Client: Which surface of the target, a DUF302 domain-containing protein from Sulfurovum, does this 67-residue minibinder cover?

The target is: MKQLIAIGIVLLVMLGCNNSRGNFIHTLDSNESVDKTVAKLEALIQQATLKHFYTFDYAQNAKDQNLTLRPSKLVVFGNPHMETKLIQCNESMGLDLPMRFLVYEDFNGDTKVSYTNPEYFSLKHNIKDANCLQIINKASIALDAIASQATQNN

The starting binder is: DDNDFNFQALGGITDDKINAIDVLELEFLRQVDEAREANADDPEGFEEKLQELYAEHQAKEAAILAQ

The two are predicted to dock like this:
């Protein structure tokens, strides 16, 4: 029974992290609406001792401009202590903080959760210091875990 | 890193797994540096190698987390 659960978790992680080659964007499928998926993400963010800063509604912004966009929300979150340490590693890290989940409905009506893998930032910002890399790696693991749990139905 | 994340609440991700992945990250970055040097005059060749290294790196991380 525990081995079946462990196998199921491995398969879900592999499927959830099996996304686009070459752009460091992880994309997972959700079986729930954009709004319900956002609510799950926000709850997991708080459970992970992270701060939810705000959720940006792209579809509402489009409507305000007399344009139409399928449901699309950007969940902005982070930890100011971690963010400060990363900016001390390289000030240009401020371009990619706070962390974000994009939750959207694609043309097939499927809800997706997308995010940039923080490991990409080590390459983008030329970060090689081991202490800085540990912080980035922990962020990457946390984002993968939060997204995977928010999109799990099992 | 002291209390920036609650990994126990995120499925019990252990310090040993995190430390193992830290080692993989350092190796990945070393491999990227080698690929950049080997492809100094071939940007398209470097991008292709980078994608290959990243895919291999992600697979190794997933294997550690699945233990």
């Amino acid at each position: 029974m525990k081995q079946l659960i462990a196998i199921g978790i491995v398969l879900l992680v592999m499927l959830g992290c099996n996304n686009s080659r070459g752009n460091f964007i992880h994309t997972l499928d959700s079986n729930e609406s954009v709004d319900k998926t956002v609510a799950k993400l926000e709850a997991l963010i708080q459970q992970a001792t992270l701060k939810h800063f705000y959720t940006f509604d792209y579809a509402q912004n489009a409507k305000d401009q007399n344009l139409t966009l399928r449901p699309s929300k950007l969940v902005v979150f982070g930890n100011p202590h971690m963010e400060t340490k990363l900016i001390q590693c390289n000030e240009s890290m401020g371009l990619d903080l706070p962390m974000r989940f994009l939750v959207y409905e694609d043309f097939n009506g499927d809800t997706k959760v997308s995010y940039t893998n923080p490991e990409y930032f080590s390459l983008k910002h030329n970060i090689k210091d081991a202490n800085c890399l540990q912080i980035i790696n922990k962020a990457s693991i946390a984002l993968d875990a939060i997204a995977s749990q928010a999109t799990q139905n099992n | 890193d002291d209390n920036d994340f609650n990994f126990q609440a995120l499925g019990g991700i252990t310090d040993d797994k995190i430390n193992a992945i830290d080692v993989l990250e350092l190796e990945f970055l070393r491999q990227v540096d080698e690929a950049r040097e080997a492809n100094a005059d071939d940007p398209e060749g470097f991008e292709e190698k980078l994608q290959e290294l990243y895919a291999e790196h992600q697979a190794k991380e997933a294997a550690i987390l699945a233990q």

Consultant: A mostly helical one. The binder's opening loop lies against target Ala48, Met82 and Ala142, its first helix along Leu123 and Leu133, and its second beside Phe24 and Glu119. Every structure and outcome here is a computed estimate, not a measurement.

Client: What happens with leucine in place of binder Asp4, glutamine in place of Leu10 and tryptophan in place of Ile18?

Consultant: The mutant ranks lower than the start, our reference, and has no reliable bound structure. Leu10 normally touches target Ala48, Ala142 and Ile146, which may suit polar glutamine poorly, but any of the mutations could be responsible.

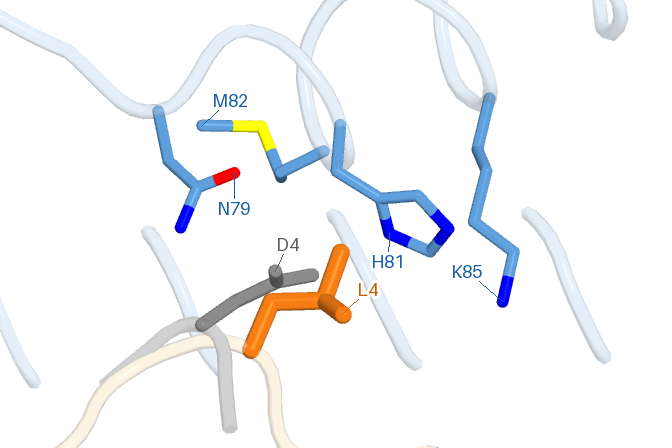
Leucine in place of Asp4 near target His81 and Met82, with the old side chain gray, the new orange and target residues blue. In every panel, a dashed line is a polar contact in that particular model; the text follows the consensus of the predictions, so the two can differ.

Client: And glutamine in place of Phe7, valine in place of Leu10 and phenylalanine in place of Tyr54?

Consultant: They are predicted to impair binding, and the binder's placement is uncertain. Plausible costs are the ring against target Ile141 and Ala142, and the tyrosine hydroxyl that bonds to target His26 and Asn117.

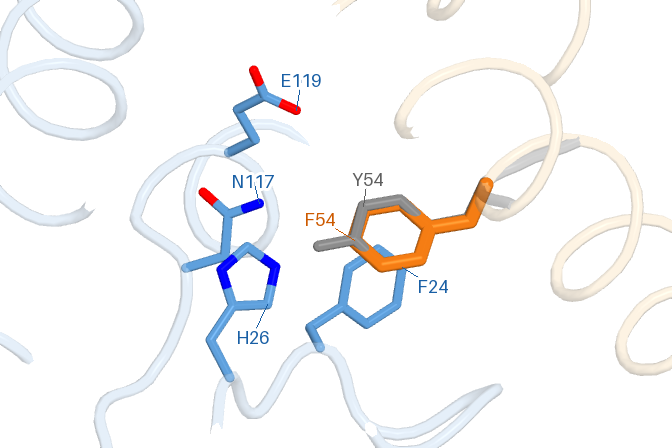
Phenylalanine in place of Tyr54, overlaid on the reference near target Phe24, His26 and Asn117.

Client: What about isoleucine in place of both Asn6 and Gln58?

Consultant: That ranks worse, with no dependable pose. In the reference, Asn6 pairs backbones with target Ala48, and Gln58 makes hydrogen bonds to target His26 and Asn117 that an isoleucine side chain cannot.

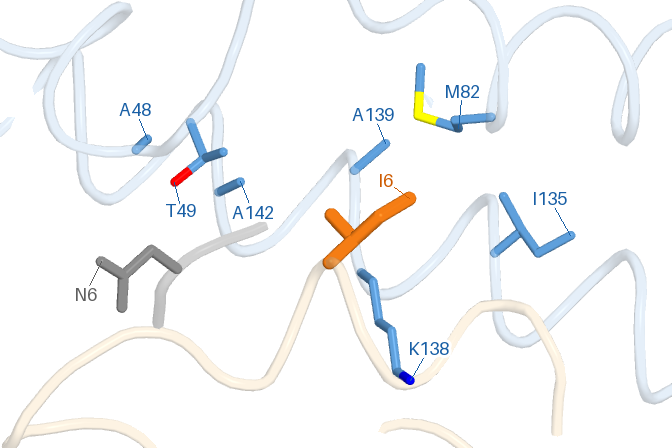
Isoleucine in place of Asn6, overlaid on the reference near target Ala48 and Thr49.

Client: Threonine in place of Phe5, with glutamine in place of Gly11?

Consultant: It comes out behind in the prediction, its pose unresolved. Phe5 sits among target Leu50, Met82, Ala139 and Ala142, a greasy pocket that threonine probably underfills. Gly11 only grazes the target, though its flexibility could matter.

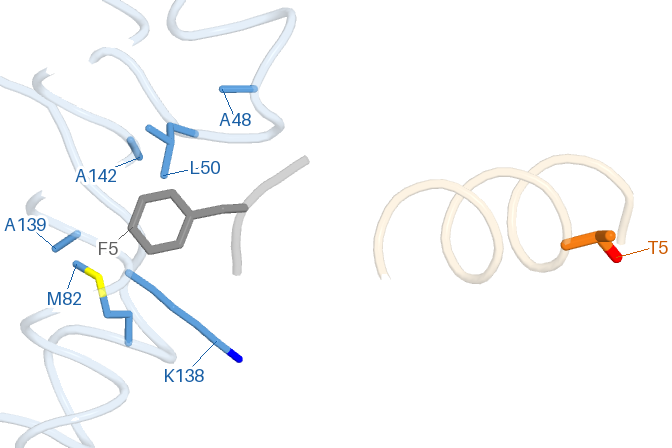
Threonine in place of Phe5, overlaid on the reference near target Leu50, Met82 and Ala142.

Client: How does phenylalanine do in place of both Asp4 and Glu25?

Consultant: This mutant ranks far higher and becomes the reference. Phe4 gives up a hydrogen bond to target His81 but packs against it, adding Lys85 and Ile135. Phe25 removes a negative charge beside target Glu119 and reaches Leu133, Ile136 and Asn137. More buried surface and less repulsion probably help, though neither mutation can be credited alone.

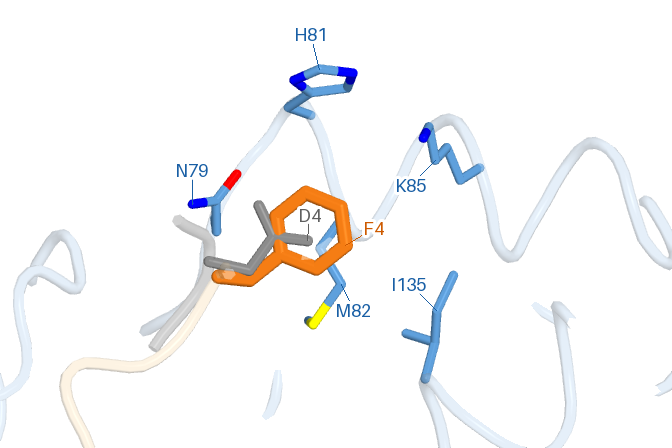
Phenylalanine in place of Asp4 near target His81, Met82, Lys85 and Ile135.

Client: From there, tyrosine in place of Phe5, methionine in place of Asn6 and glutamate in place of Gln51?

Consultant: They rank far worse, leaving no trustworthy structure. The pocket around Phe5, which includes target Met99, may resist a hydroxyl, and methionine may forfeit Asn6's hydrogen bond to the backbone of target Gln47.

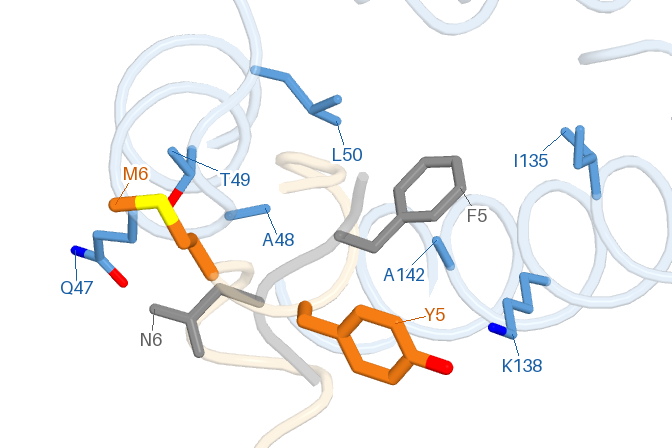
Tyrosine in place of Phe5 and methionine in place of Asn6, overlaid on the reference near target Gln47, Ala48 and Leu50.

Client: Phenylalanine in place of both binder Leu50 and Tyr54?

Consultant: The pair is predicted to impair binding greatly. Both rings touch target Phe24, but the hydrogen bonds to His26 and Asn117 disappear. Phe50 reaches target Leu123 while binder Val32 loses it, which suggests crowding.

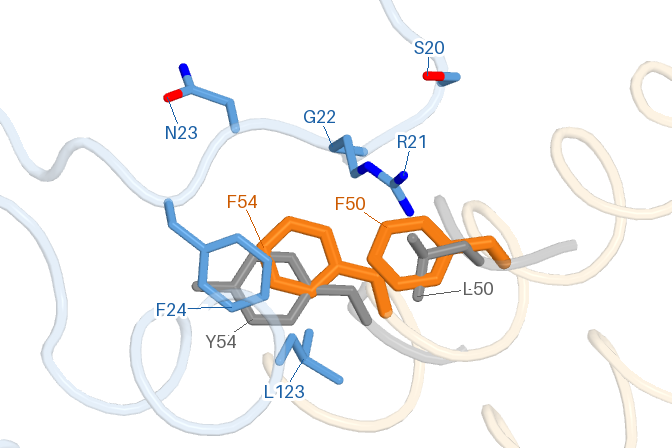
Phenylalanine in place of Leu50 and Tyr54, with the reference overlaid on the new pose near target Phe24 and Leu123.

Client: What of arginine in place of Ala9 and histidine in place of Asp33?

Consultant: That mutant ranks lower. Arginine only touches target Gln47, as alanine does, while histidine loses the salt bridge to target Lys128. Binder Asn6 also loses its bond to Gln47, so both losses may count.

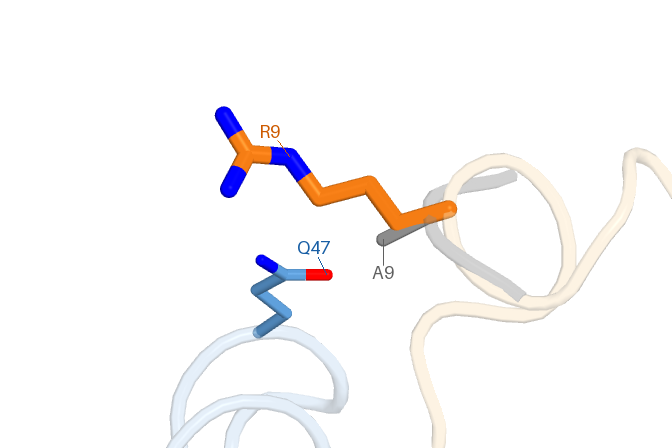
Arginine in place of Ala9 beside target Gln47.

Client: Aspartate in place of Glu44?

Consultant: It ranks about the same, so the reference stays. The charge is conserved, and neither side chain makes lasting contact with the target from this spot on the second helix.

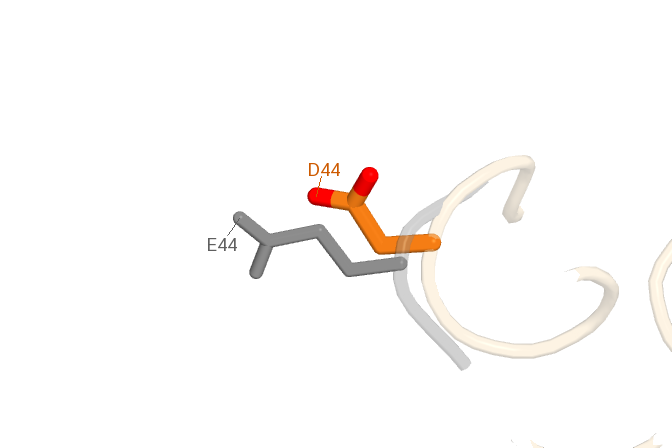
Aspartate in place of Glu44, with no target residue close enough to draw.

Client: And glutamine in place of Tyr54?

Consultant: Glutamine comes out behind in the prediction. It still touches target Phe24 and bonds to the backbone of Asn23, but loses His26 and Asn117. This single mutation suggests that tyrosine's combination of ring and distant hydroxyl fits better.

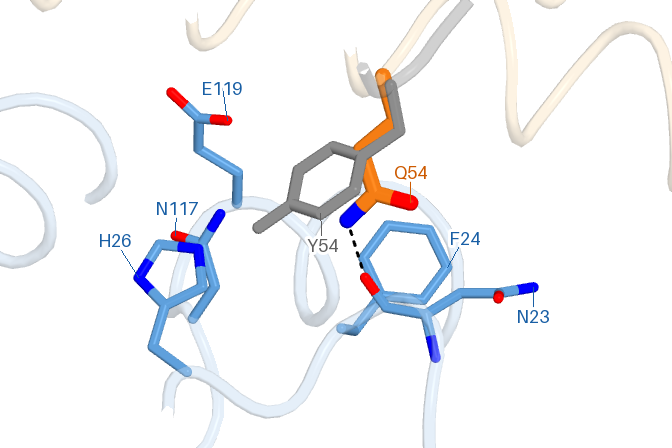
Glutamine in place of Tyr54 near target Asn23, Phe24, His26 and Asn117.

Client: Aspartate in place of both Ala9 and Glu47, plus lysine in place of Ile13?

Consultant: The mutant ranks far lower and cannot be placed reliably. Ile13 normally rests on target Ile141, where a charge may be unwelcome, but the cause remains open.

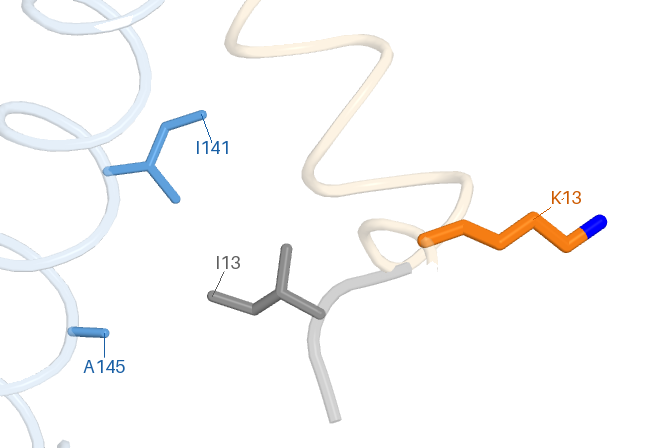
Lysine in place of Ile13, overlaid on the reference near target Ile141 and Ala145.

Client: How about tyrosine in place of Leu10?

Consultant: It is predicted to impair binding. Tyrosine keeps target Ala48, Ala145, Ile146 and the backbone hydrogen bond to Gln149, but loses Ala142. The larger ring probably seats less deeply than leucine.

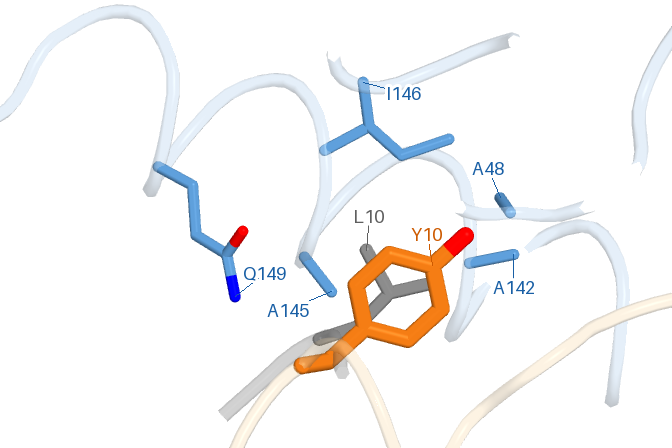
Tyrosine in place of Leu10 near target Ala48, Ala142 and Ile146.

Client: Lysine in place of Glu61?

Consultant: Lysine is predicted to improve binding and joins the reference. Glutamate sits close to two like charges, target Glu119 and Asp144. Lysine forms salt bridges with both and a hydrogen bond to Ser140, apparently turning repulsion into attraction.

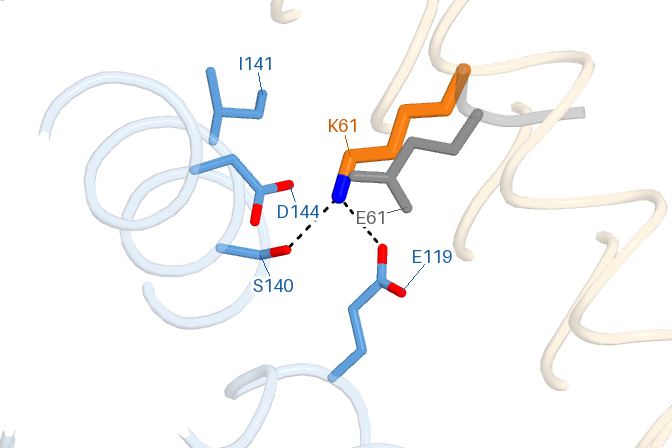
Lysine in place of Glu61 near target Glu119, Ser140 and Asp144.

Client: Methionine in place of Phe4, with tyrosine in place of Leu29?

Consultant: These come out far behind in the prediction. Methionine keeps target His81, Met82 and Ile135 but loses Lys85. Tyrosine leaves target Leu133 and bonds to the backbones of Ser122 and Ile127. The new hydrogen bonds seem not to repay the lost packing.

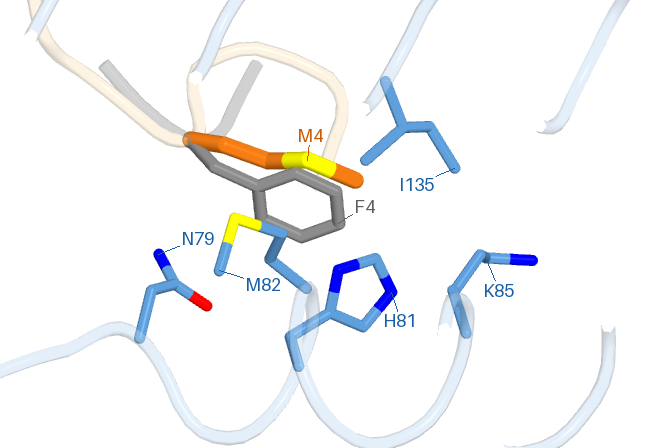
Methionine in place of Phe4 near target His81, Met82, Lys85 and Ile135.

Client: Tyrosine in place of Phe7, valine in place of Gln51 and arginine in place of Tyr54?

Consultant: Together they rank far worse. Tyr7 keeps its neighbours and adds a bond to the backbone of target Lys138. However, valine loses target Asn23, and arginine loses the bonds to His26 and Asn117, a likely cost given the result for glutamine there.

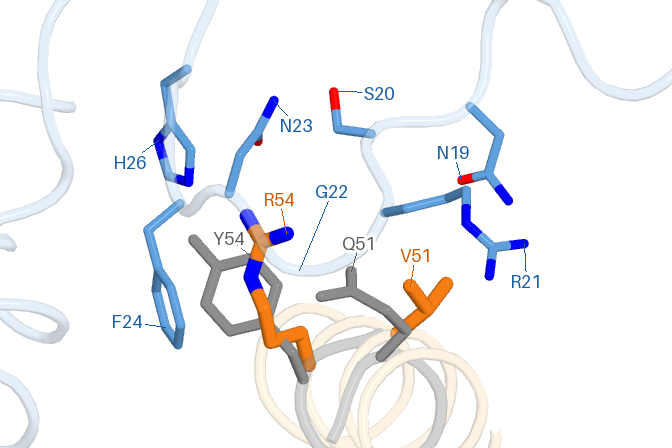
Arginine in place of Tyr54 and valine in place of Gln51 near target Asn23, Phe24 and His26.

Client: Asparagine in place of Phe25 and glutamine in place of binder Leu50?

Consultant: The mutant ranks lower. Asparagine bonds to target Asn137 but no longer reaches Glu119, Leu133 or Ile136. Glutamine still touches target Phe24. Both mutations put polar groups where nonpolar ones probably fit better.

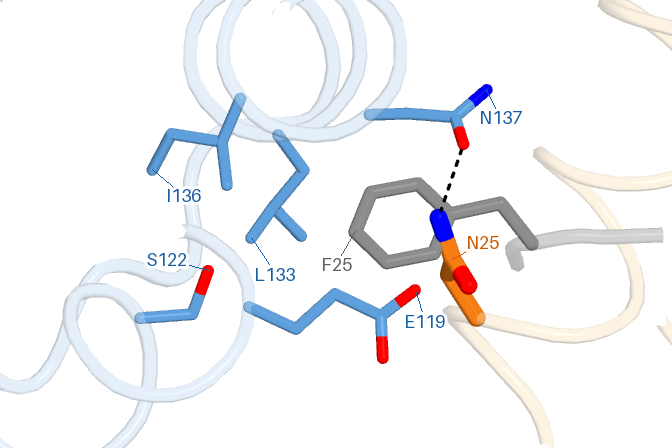
Asparagine in place of Phe25 near target Leu133, Ile136 and Asn137.

Client: Tyrosine in place of Phe5, valine in place of Asp22 and methionine in place of Phe28?

Consultant: The prediction puts this far behind. Valine gains packing against target Gln134 and Asn137, but tyrosine loses Met99 and methionine loses Leu123. Both mutants with Tyr5 fare badly, although neither isolates it.

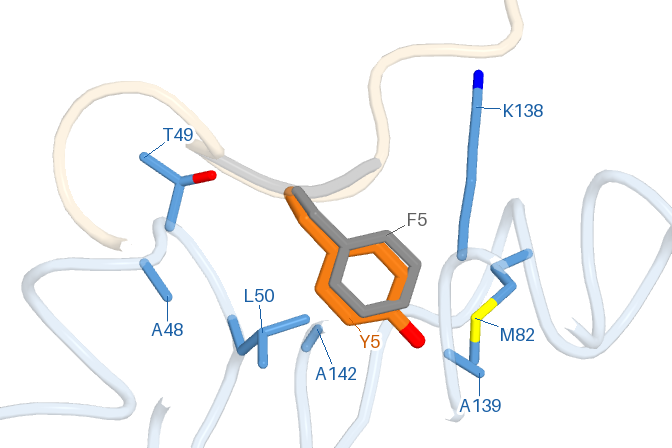
Tyrosine in place of Phe5 near target Leu50, Met82 and Ala142.

Client: Alanine in place of both Ile21 and Leu24, with phenylalanine in place of Asp22?

Consultant: This comes out ahead in the prediction, and all three carry forward. Phe22 lies against target Leu133, Gln134 and Asn137, which aspartate only brushes. Ala21 largely withdraws from target Ile141, which binder Leu65 now touches, and position 24 has no steady contact either way. The new ring plausibly helps, but the alanines may contribute.

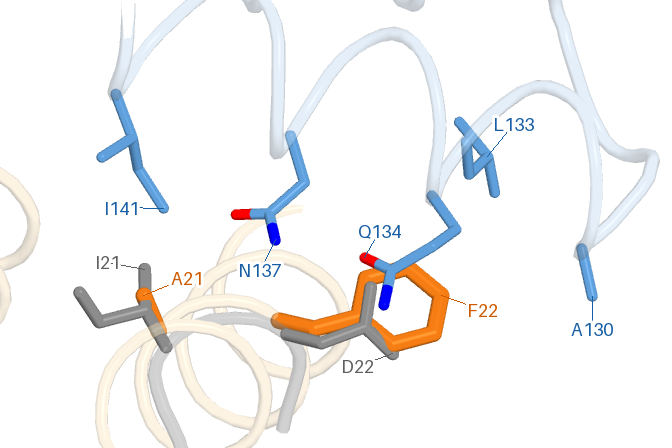
Phenylalanine in place of Asp22 and alanine in place of Ile21 near target Leu133, Gln134, Asn137 and Ile141.

Client: Serine in place of Leu10, asparagine in place of Ala21 and aspartate in place of Phe22?

Consultant: It ranks far lower. Asparagine adds a hydrogen bond to target Asn137, but serine and aspartate hardly reach the target. Uncovering two packed patches probably outweighs that bond.

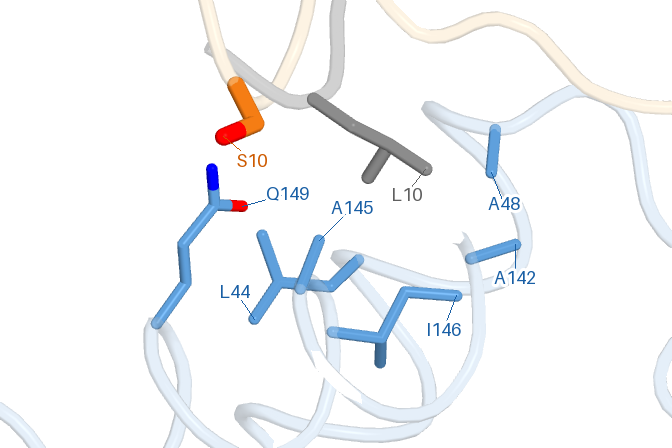
Serine in place of Leu10 near target Ala48, Ala142, Ala145 and Ile146.

Client: Where does that leave the design?

Consultant: The best overall ranks far above the start, carrying Phe4, Ala21, Phe22, Ala24, Phe25 and Lys61.

Its sequence is: DDNFFNFQALGGITDDKINAAFVAFLEFLRQVDEAREANADDPEGFEEKLQELYAEHQAKKAAILAQ

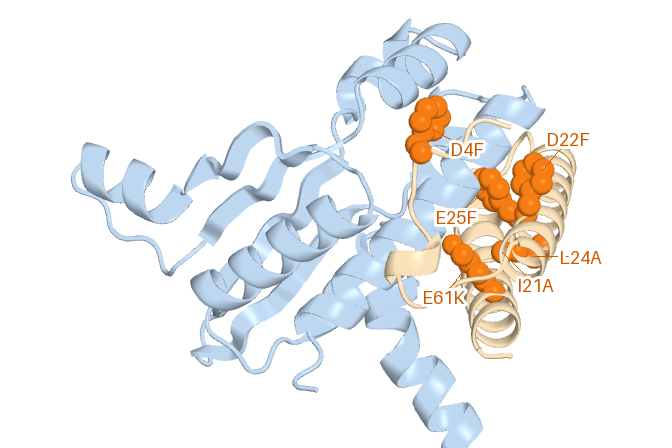
The final complex, with the target pale blue, the binder pale orange and side chains that differ from the start as orange spheres.

Client: So what does this target want from a binder?

Consultant: The predictions favor a hydrophobic opening loop: phenylalanines at 4, 5 and 7 over target Met82, Ile135 and Ala142, and leucine rather than tyrosine or a polar residue at 10. On the first helix, they favor rings at 22 and 25 against target Leu133, with Phe28 and Leu29 covering target Leu123.

They also favor well-matched polar groups: binder Tyr54 bonding to target His26 and Asn117, binder Asp33 facing target Lys128, and binder Lys61 between target Glu119 and Asp144. They disfavor acids beside that acidic pair, and trading broad packing for an extra hydrogen bond. The preferences at 10, 54 and 61 rest on single mutations, while the others are inferred from combinations.